A minibinder against immunity protein 42

The target is immunity protein 42 from Snodgrassella, and the binder is a small protein of 73 residues.

Target sequence: MIFGDPYFFCISFDVAYPSENLTDSNIELGIFNFIIEDVFFPGKGGNWTLSMTISHLKEAVDEIESCPEIQESVINSPTFCENLSHSLQFLLETDPRDYELKDVEKLGVNLTPLEFGDCGYYIFYARSKKQEYIFYSYNAGLNFLKKELPLNCVKNVISSIEFNKTEH

Starting binder sequence: MRELSRKELARRLRRARRQAGGDREKRREYYKHTFRRLIREGIPYTPEEVEDVVREEGIDDDEAIEVAREVLG

Everything said here about structure and binding is computed from models, and none of it has been tested by experiment.

The first mutant, Q19L/Y30K/H33E, changes three binder residues. Gln19, on helix 1, hydrogen-bonds to the backbone of the target's Thr112 and packs on Leu114. Tyr30, on helix 2, also packs on Leu114, and His33, one turn further along, lies against Ile27 and Met52. The mutant ranks far worse than the starting design, which stays the reference. The model finds no trustworthy placement for it, so there are no new contacts to read. Putting charges at 30 and 33, against largely nonpolar neighbors, may contribute, but the three mutations cannot be separated.

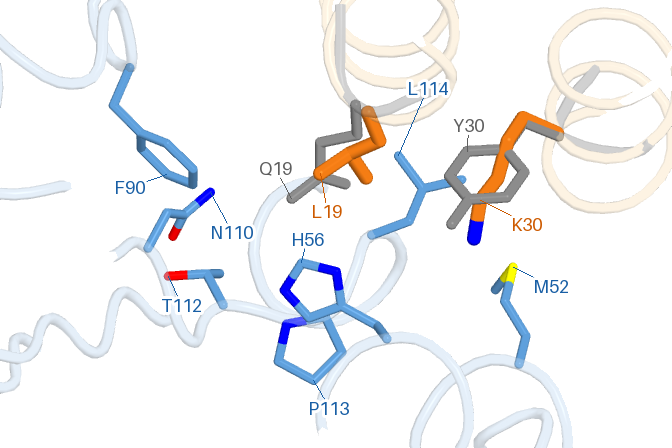
Q19L and Y30K, laid onto the earlier design's pose, with the old side chains in gray, the new ones in orange and target residues including His56, Thr112 and Leu114 in blue. Here and below, any dashes link polar atoms that lie close in one sampled model; the text counts only contacts that most of the models share.

The next mutant, Q19R/K32R/H33A, returns to two of those positions. Gln19 and His33 have the contacts just described, while Lys32, on helix 2, has no steady contact with the target. This mutant ranks better and becomes the best design so far. Arg19 hydrogen-bonds to the backbone of the target's His56 and Thr112 and packs on His56. Ala33 keeps only Met52, and Arg32 still touches nothing steadily. Tyr30 now packs on Met52 and hydrogen-bonds to His56, and Arg18 gains a hydrogen bond to Tyr99. The longer, polar Arg19 probably helps by reaching more of the target, though its share of the gain is not isolated.

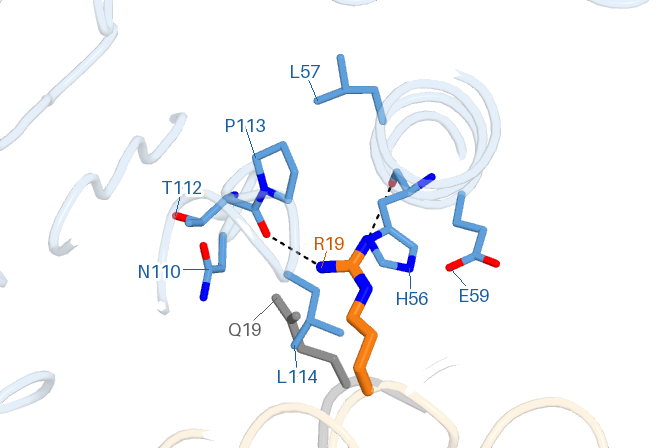
Q19R beside the target's His56, Glu59, Thr112 and Leu114.

K26L/Y30R is made on that design. Lys26, near the start of helix 2, forms a salt bridge with the target's Glu59. Tyr30 packs on Met52, His56 and Leu114 and hydrogen-bonds to His56. The mutant is computed to be highly unfavorable, and the best design so far is kept. Again no reliable pose emerges. One mutation removes a charge that pairs with Glu59, and the other swaps an aromatic ring for a charged chain; either could be at fault.

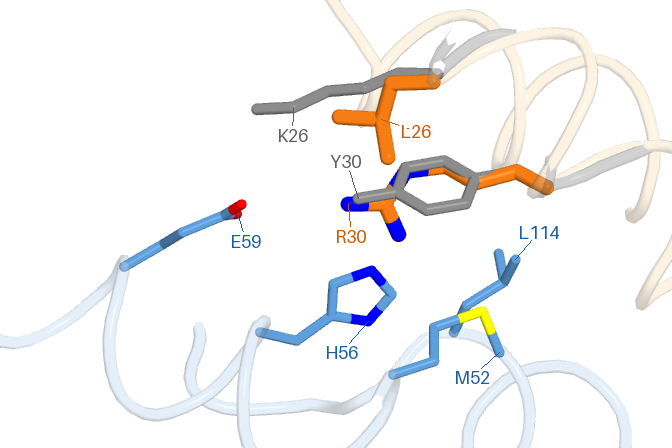
K26L and Y30R, laid onto the earlier design's pose, near the target's Met52, His56, Glu59 and Leu114.

A16L/R18E alters helix 1. Ala16 packs on the target's Leu114, and Arg18 hydrogen-bonds to Tyr99. This mutant is expected to be a far weaker binder, so it is not carried forward. With no dependable pose, the cause stays open: a bulkier residue at 16 and a reversed charge at 18 are both plausible sources of trouble.

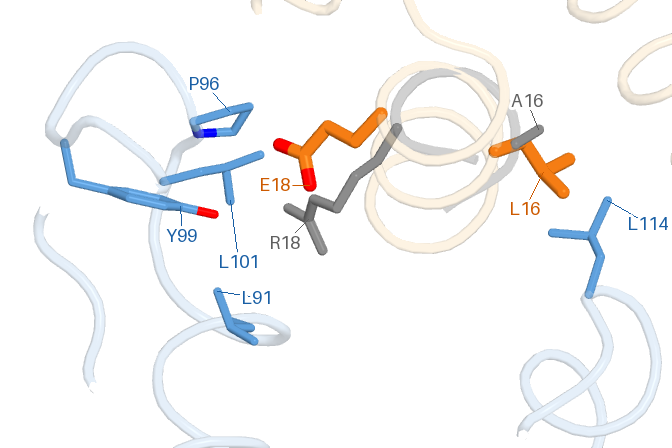
A16L and R18E, laid onto the earlier design's pose, near the target's Pro96, Tyr99, Leu101 and Leu114.

E57R reverses a charge on helix 3, where Glu57 only brushes the target's Asp95 and Arg97. The mutation is predicted to be harmless, with the rank about unchanged, and the best design so far stands. Arg57 makes no steady contact, which fits a side chain that had little role to lose.

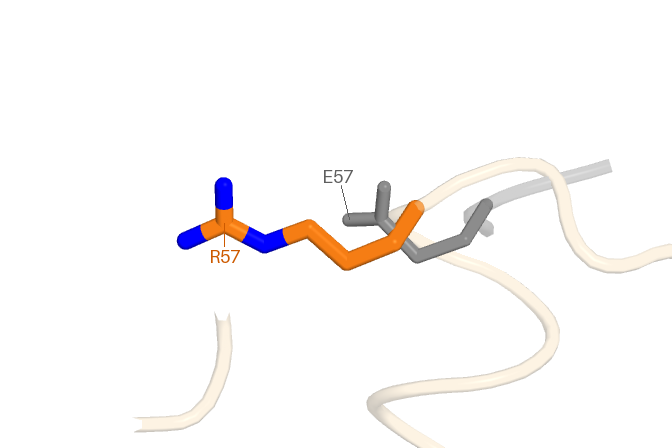
E57R on helix 3, with no target residue close enough to be drawn.

R40Y replaces a charged residue on helix 2. Arg40 packs on the target's Leu29, hydrogen-bonds to the backbone of Asn47 and forms a salt bridge with Glu115. The mutant ranks higher and becomes the best design so far, even though those interactions disappear. Tyr40 packs on Asn47, and Ala33 now touches Glu115, while Arg18 loses its hydrogen bond to Tyr99. An aromatic ring may simply suit the surface around Asn47 better than a long charged chain.

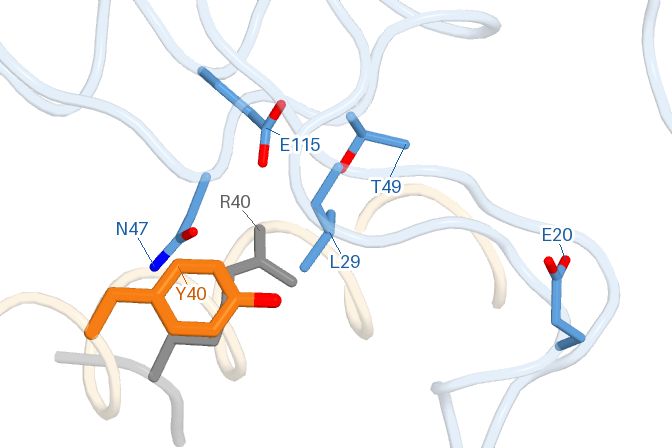
R40Y near the target's Leu29, Asn47, Thr49 and Glu115.

R11K/R14V changes two arginines on helix 1. In the current model, Arg11 makes only marginal contact with the target's Leu92 and Glu93, and Arg14 only grazes Pro96. The double mutant is predicted to be helpful and becomes the best design so far. Lys11 hydrogen-bonds to the backbone of Leu92 and packs on Pro96, while Val14 packs on Pro96 and Arg97. Nearby, Arg15 also packs on Pro96, and Arg18 hydrogen-bonds to its backbone. A small nonpolar residue at 14 plausibly suits Pro96, but the two mutations were made together and share the credit.

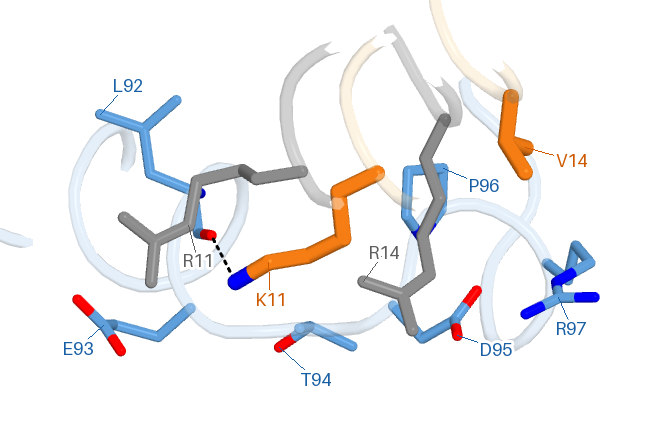
R11K and R14V near the target's Leu92, Glu93, Pro96 and Arg97.

Y40R puts arginine back at position 40 in this new setting. Tyr40 now packs on the target's Gly45, Gly46 and Asn47 and hydrogen-bonds to the backbone of Gly46. The mutant ranks worse, and Tyr40 is kept. Arg40 regains its packing on Leu29, its hydrogen bond to the backbone of Asn47 and its salt bridge with Glu115, yet Arg36 loses a hydrogen bond to Thr49. As before, the charge pair seems worth less than the aromatic contact with the glycine-containing loop.

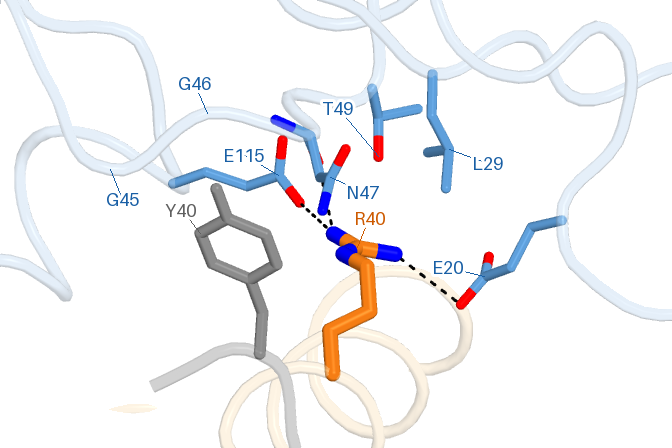
Y40R near the target's Gly45, Gly46, Asn47 and Glu115.

R12Y/R32K/R37Y changes three arginines. Arg12, on helix 1, packs on the target's Asp118 and hydrogen-bonds to its backbone. Arg32 barely reaches Asp24. Arg37, on helix 2, hydrogen-bonds to the backbone of Gly46 and Asn47, packs on Trp48 and Cys119, and forms a salt bridge with Glu115. The mutant ranks far lower and is dropped, with no believable pose. Two positive charges that sit near acidic target residues are lost, a likely but unseparated cause.

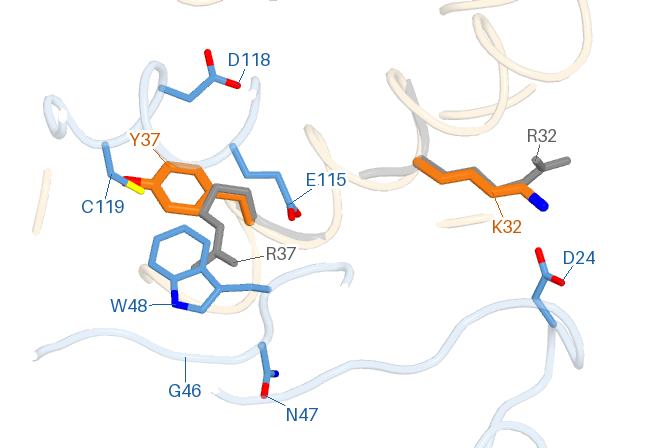
R32K and R37Y, laid onto the earlier design's pose, near the target's Asp24, Asn47, Trp48 and Glu115.

K11I/T34Q/Y40R combines three mutations. Lys11 hydrogen-bonds to the backbone of the target's Leu92 and packs on Pro96, Thr34 on helix 2 barely meets Asp118, and Tyr40 holds the Gly45 to Asn47 loop. The mutant is computed to be far less favorable, leaving the best design unchanged. Ile11 packs only on Asp95, Gln34 gains a hydrogen bond to Asp118, and Arg40 packs on Asn47 alone. Arg12 also loses its hydrogen bond to the backbone of Asp118. Ile11 cannot replace the hydrogen bond from lysine's side chain, but Y40R alone already ranks worse, so the blame is shared.

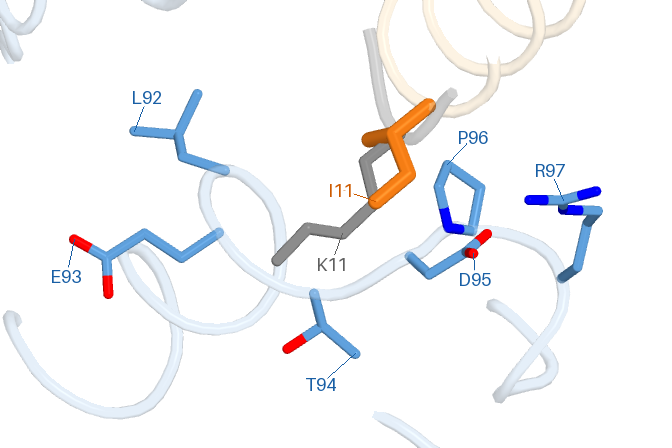
K11I near the target's Leu92, Asp95, Pro96 and Arg97.

K26M tests position 26 alone, where Lys26 now scarcely touches the target's Glu59. It ranks about level with the best design so far, which is retained. Met26 has no steady contact, and the modeled packing of Tyr30 on Leu114 and of Ala33 on Glu115 is lost. The lysine's charge appears to matter little here, which shifts some suspicion for the earlier K26L/Y30R failure onto Tyr30, without proving it.

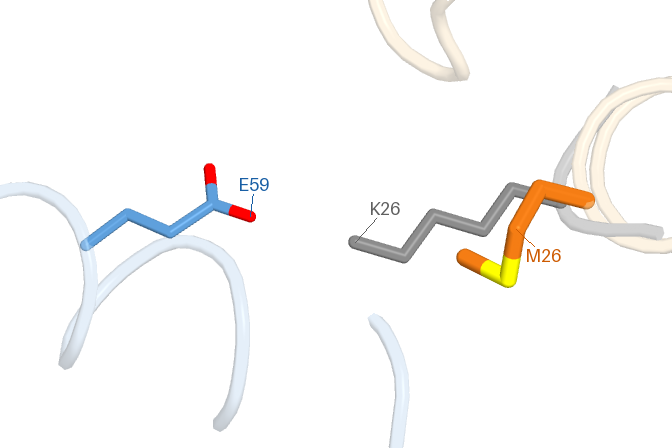
K26M near the target's Glu59.

A16Y/R18V/Y40H brings three changes. Ala16 lightly touches the target's Leu114. Arg18 hydrogen-bonds to the backbone of Pro96 and to Tyr99, and packs on Tyr99 and Leu101. Tyr40 keeps its loop contacts. The mutant is expected to be a weaker binder and is set aside. Tyr16 gains many contacts, with Met52, Leu114, Glu115 and Asp118, but Val18 has none that are steady, and His40 touches only Asn47. Valine is too short and nonpolar to replace what Arg18 does, which may outweigh the gains at 16.

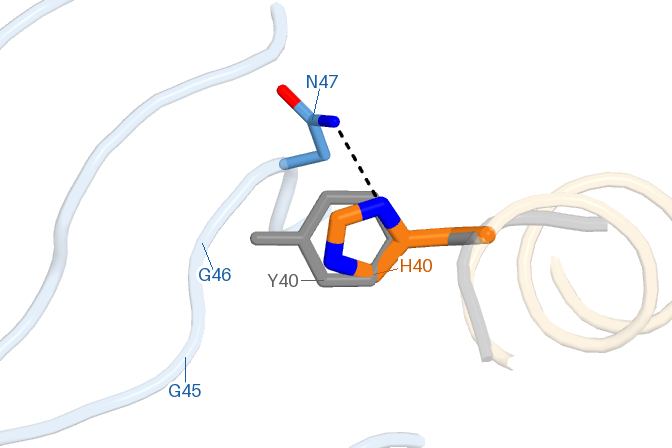
Y40H near the target's Gly45, Gly46 and Asn47.

A33H restores histidine at position 33, where Ala33 packs on the target's Met52 and Glu115. It is predicted to be very harmful, and alanine stays. His33 does find contacts, with Ile27, Thr49 and Met52, but Arg15 loses its packing on Pro96, Arg18 its hydrogen bond to that residue's backbone, and Arg36 its hydrogen bond to Thr49. The larger side chain probably disturbs the fit of its neighbors.

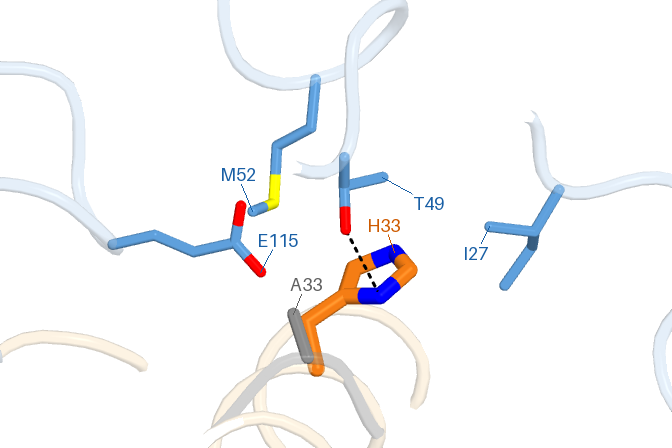
A33H near the target's Ile27, Thr49, Met52 and Glu115.

E57Q revisits helix 3, where the backbone of Glu57 hydrogen-bonds to the target's Arg97. The rank is essentially unchanged, and the best design so far stays in place. Gln57 makes the same backbone hydrogen bond, as expected when the side chain is not the part in use.

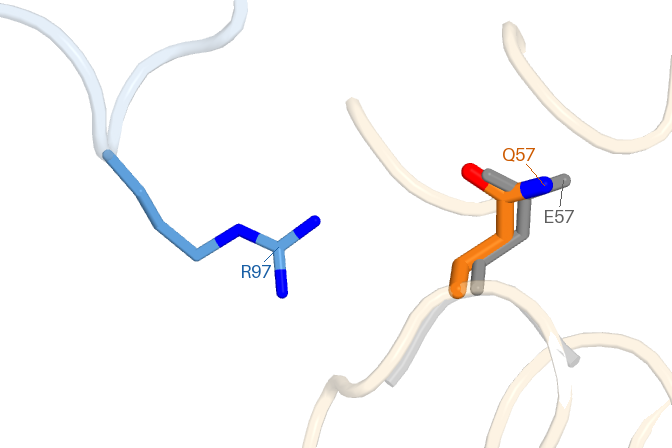
E57Q near the target's Arg97.

R12Y/V14F changes two helix 1 residues. Arg12 packs on the target's Asp118 and hydrogen-bonds to its backbone, and Val14 packs on Pro96 and Arg97. The mutant ranks far worse and is not adopted. No pose can be trusted, so the loss of Arg12's charge and the added bulk at 14 remain joint suspects.

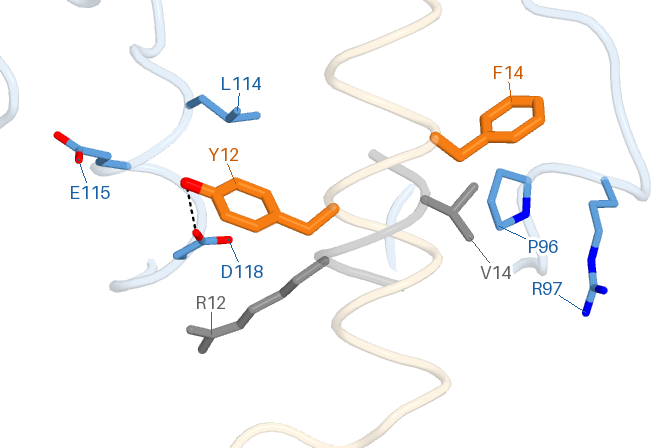
R12Y and V14F near the target's Pro96, Arg97, Glu115 and Asp118.

R12L changes position 12 by itself, removing the side chain that meets Asp118. This single mutation is computed to be strongly unfavorable, and Arg12 is kept. The model again gives no convincing pose. Leucine has neither a charge nor a polar group to offer an acidic neighbor, which likely explains much of the loss.

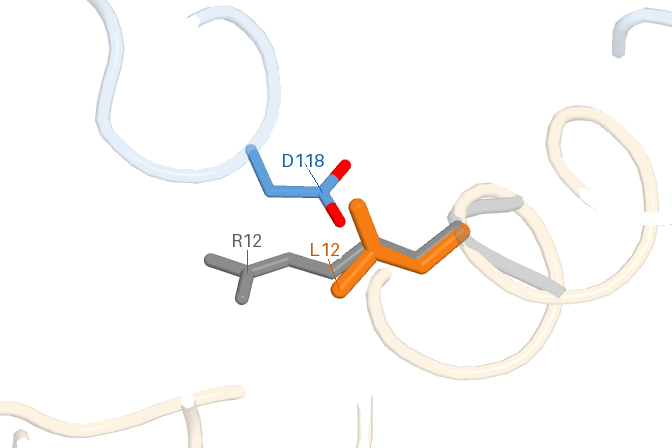
R12L, laid onto the earlier design's pose, near the target's Asp118.

T34I swaps a small polar residue on helix 2 for a nonpolar one, where Thr34 is only just within reach of the target's Asp118. It is predicted to be neutral, so the best design so far remains. Ile34 touches Asp118 just as lightly, leaving little reason for a change.

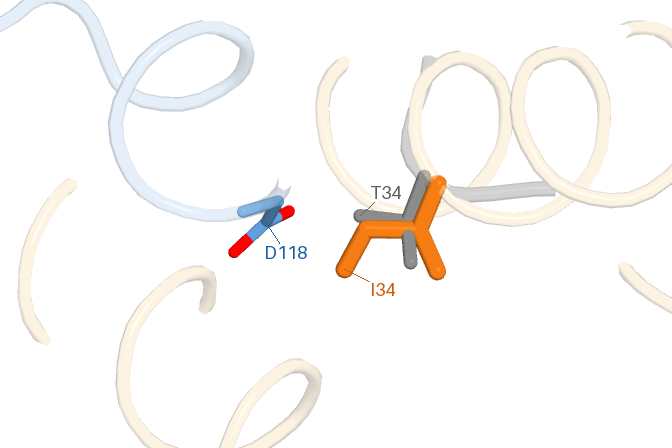
T34I near the target's Asp118.

E41Q removes a negative charge on helix 2, where Glu41 makes only slight contact with the target's Cys119. It ranks about the same, and the best design so far is not replaced. Gln41 hydrogen-bonds to the backbone of Asp118, yet this brings no clear predicted gain; the contacts do not explain why.

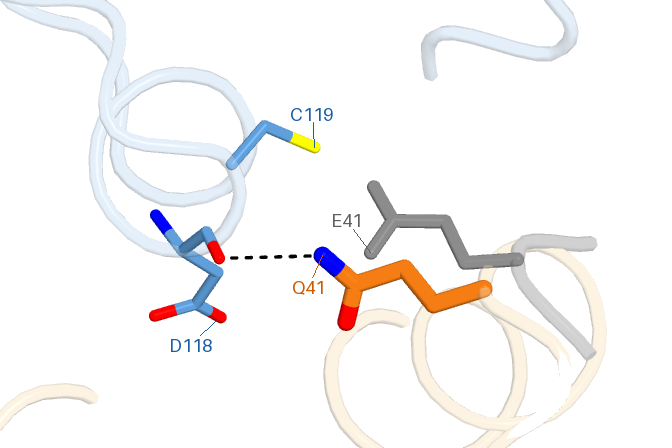
E41Q near the target's Asp118 and Cys119.

The overall best is therefore the design carrying Q19R, K32R, H33A, R40Y, R11K and R14V, which ranks far better than the starting one.

Final binder sequence: MRELSRKELAKRLVRARRRAGGDREKRREYYRATFRRLIYEGIPYTPEEVEDVVREEGIDDDEAIEVAREVLG

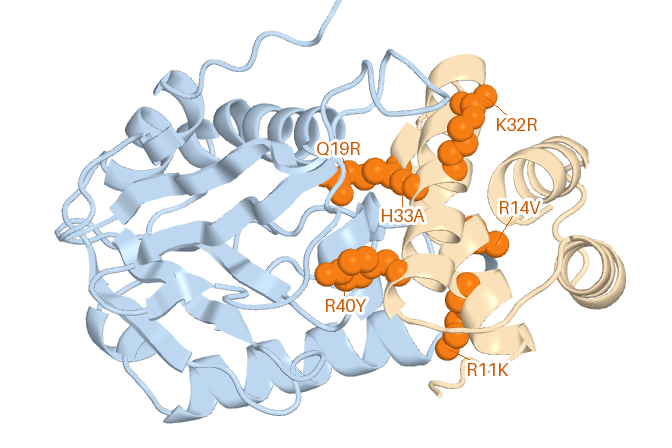
The whole final complex, with the target in pale blue, the binder in pale orange and the side chains that differ from the start as orange spheres.

For this target, the predictions favor a binder whose first two helices carry most of the interface. The clearest single requirement is arginine at 12, facing Asp118: leucine there fails alone, and tyrosine fails in both combinations tried. Position 40 favors tyrosine against the Gly45 to Asn47 loop, since arginine ranks lower there even with its salt bridge to Glu115. Position 33 favors a small alanine in the final setting, where histidine is strongly disfavored.

Other lessons are less certain because mutations came together. Tyrosine at 30, among Met52, His56 and Leu114, looks worth keeping, as both mutants that put a positive charge there fail. Arginine at 19 appears to suit His56, Glu59 and Thr112. Along the stretch from Leu92 to Arg97, lysine at 11 and a compact valine at 14 are favored as a pair, and arginine at 18 seems valuable beside Pro96 and Tyr99. Arginine at 37, which meets Glu115 and the Gly46 to Trp48 stretch, is also best left alone, though it was never tested singly.

Positions 26, 34, 41 and 57 tolerate the single changes tried, so they offer freedom more than gain. What the predictions advise against is losing positive charge near Asp118, adding bulk at 33, and judging a mutation by its new contacts alone: Tyr16, His33 and Arg40 all gain contacts in designs that rank lower.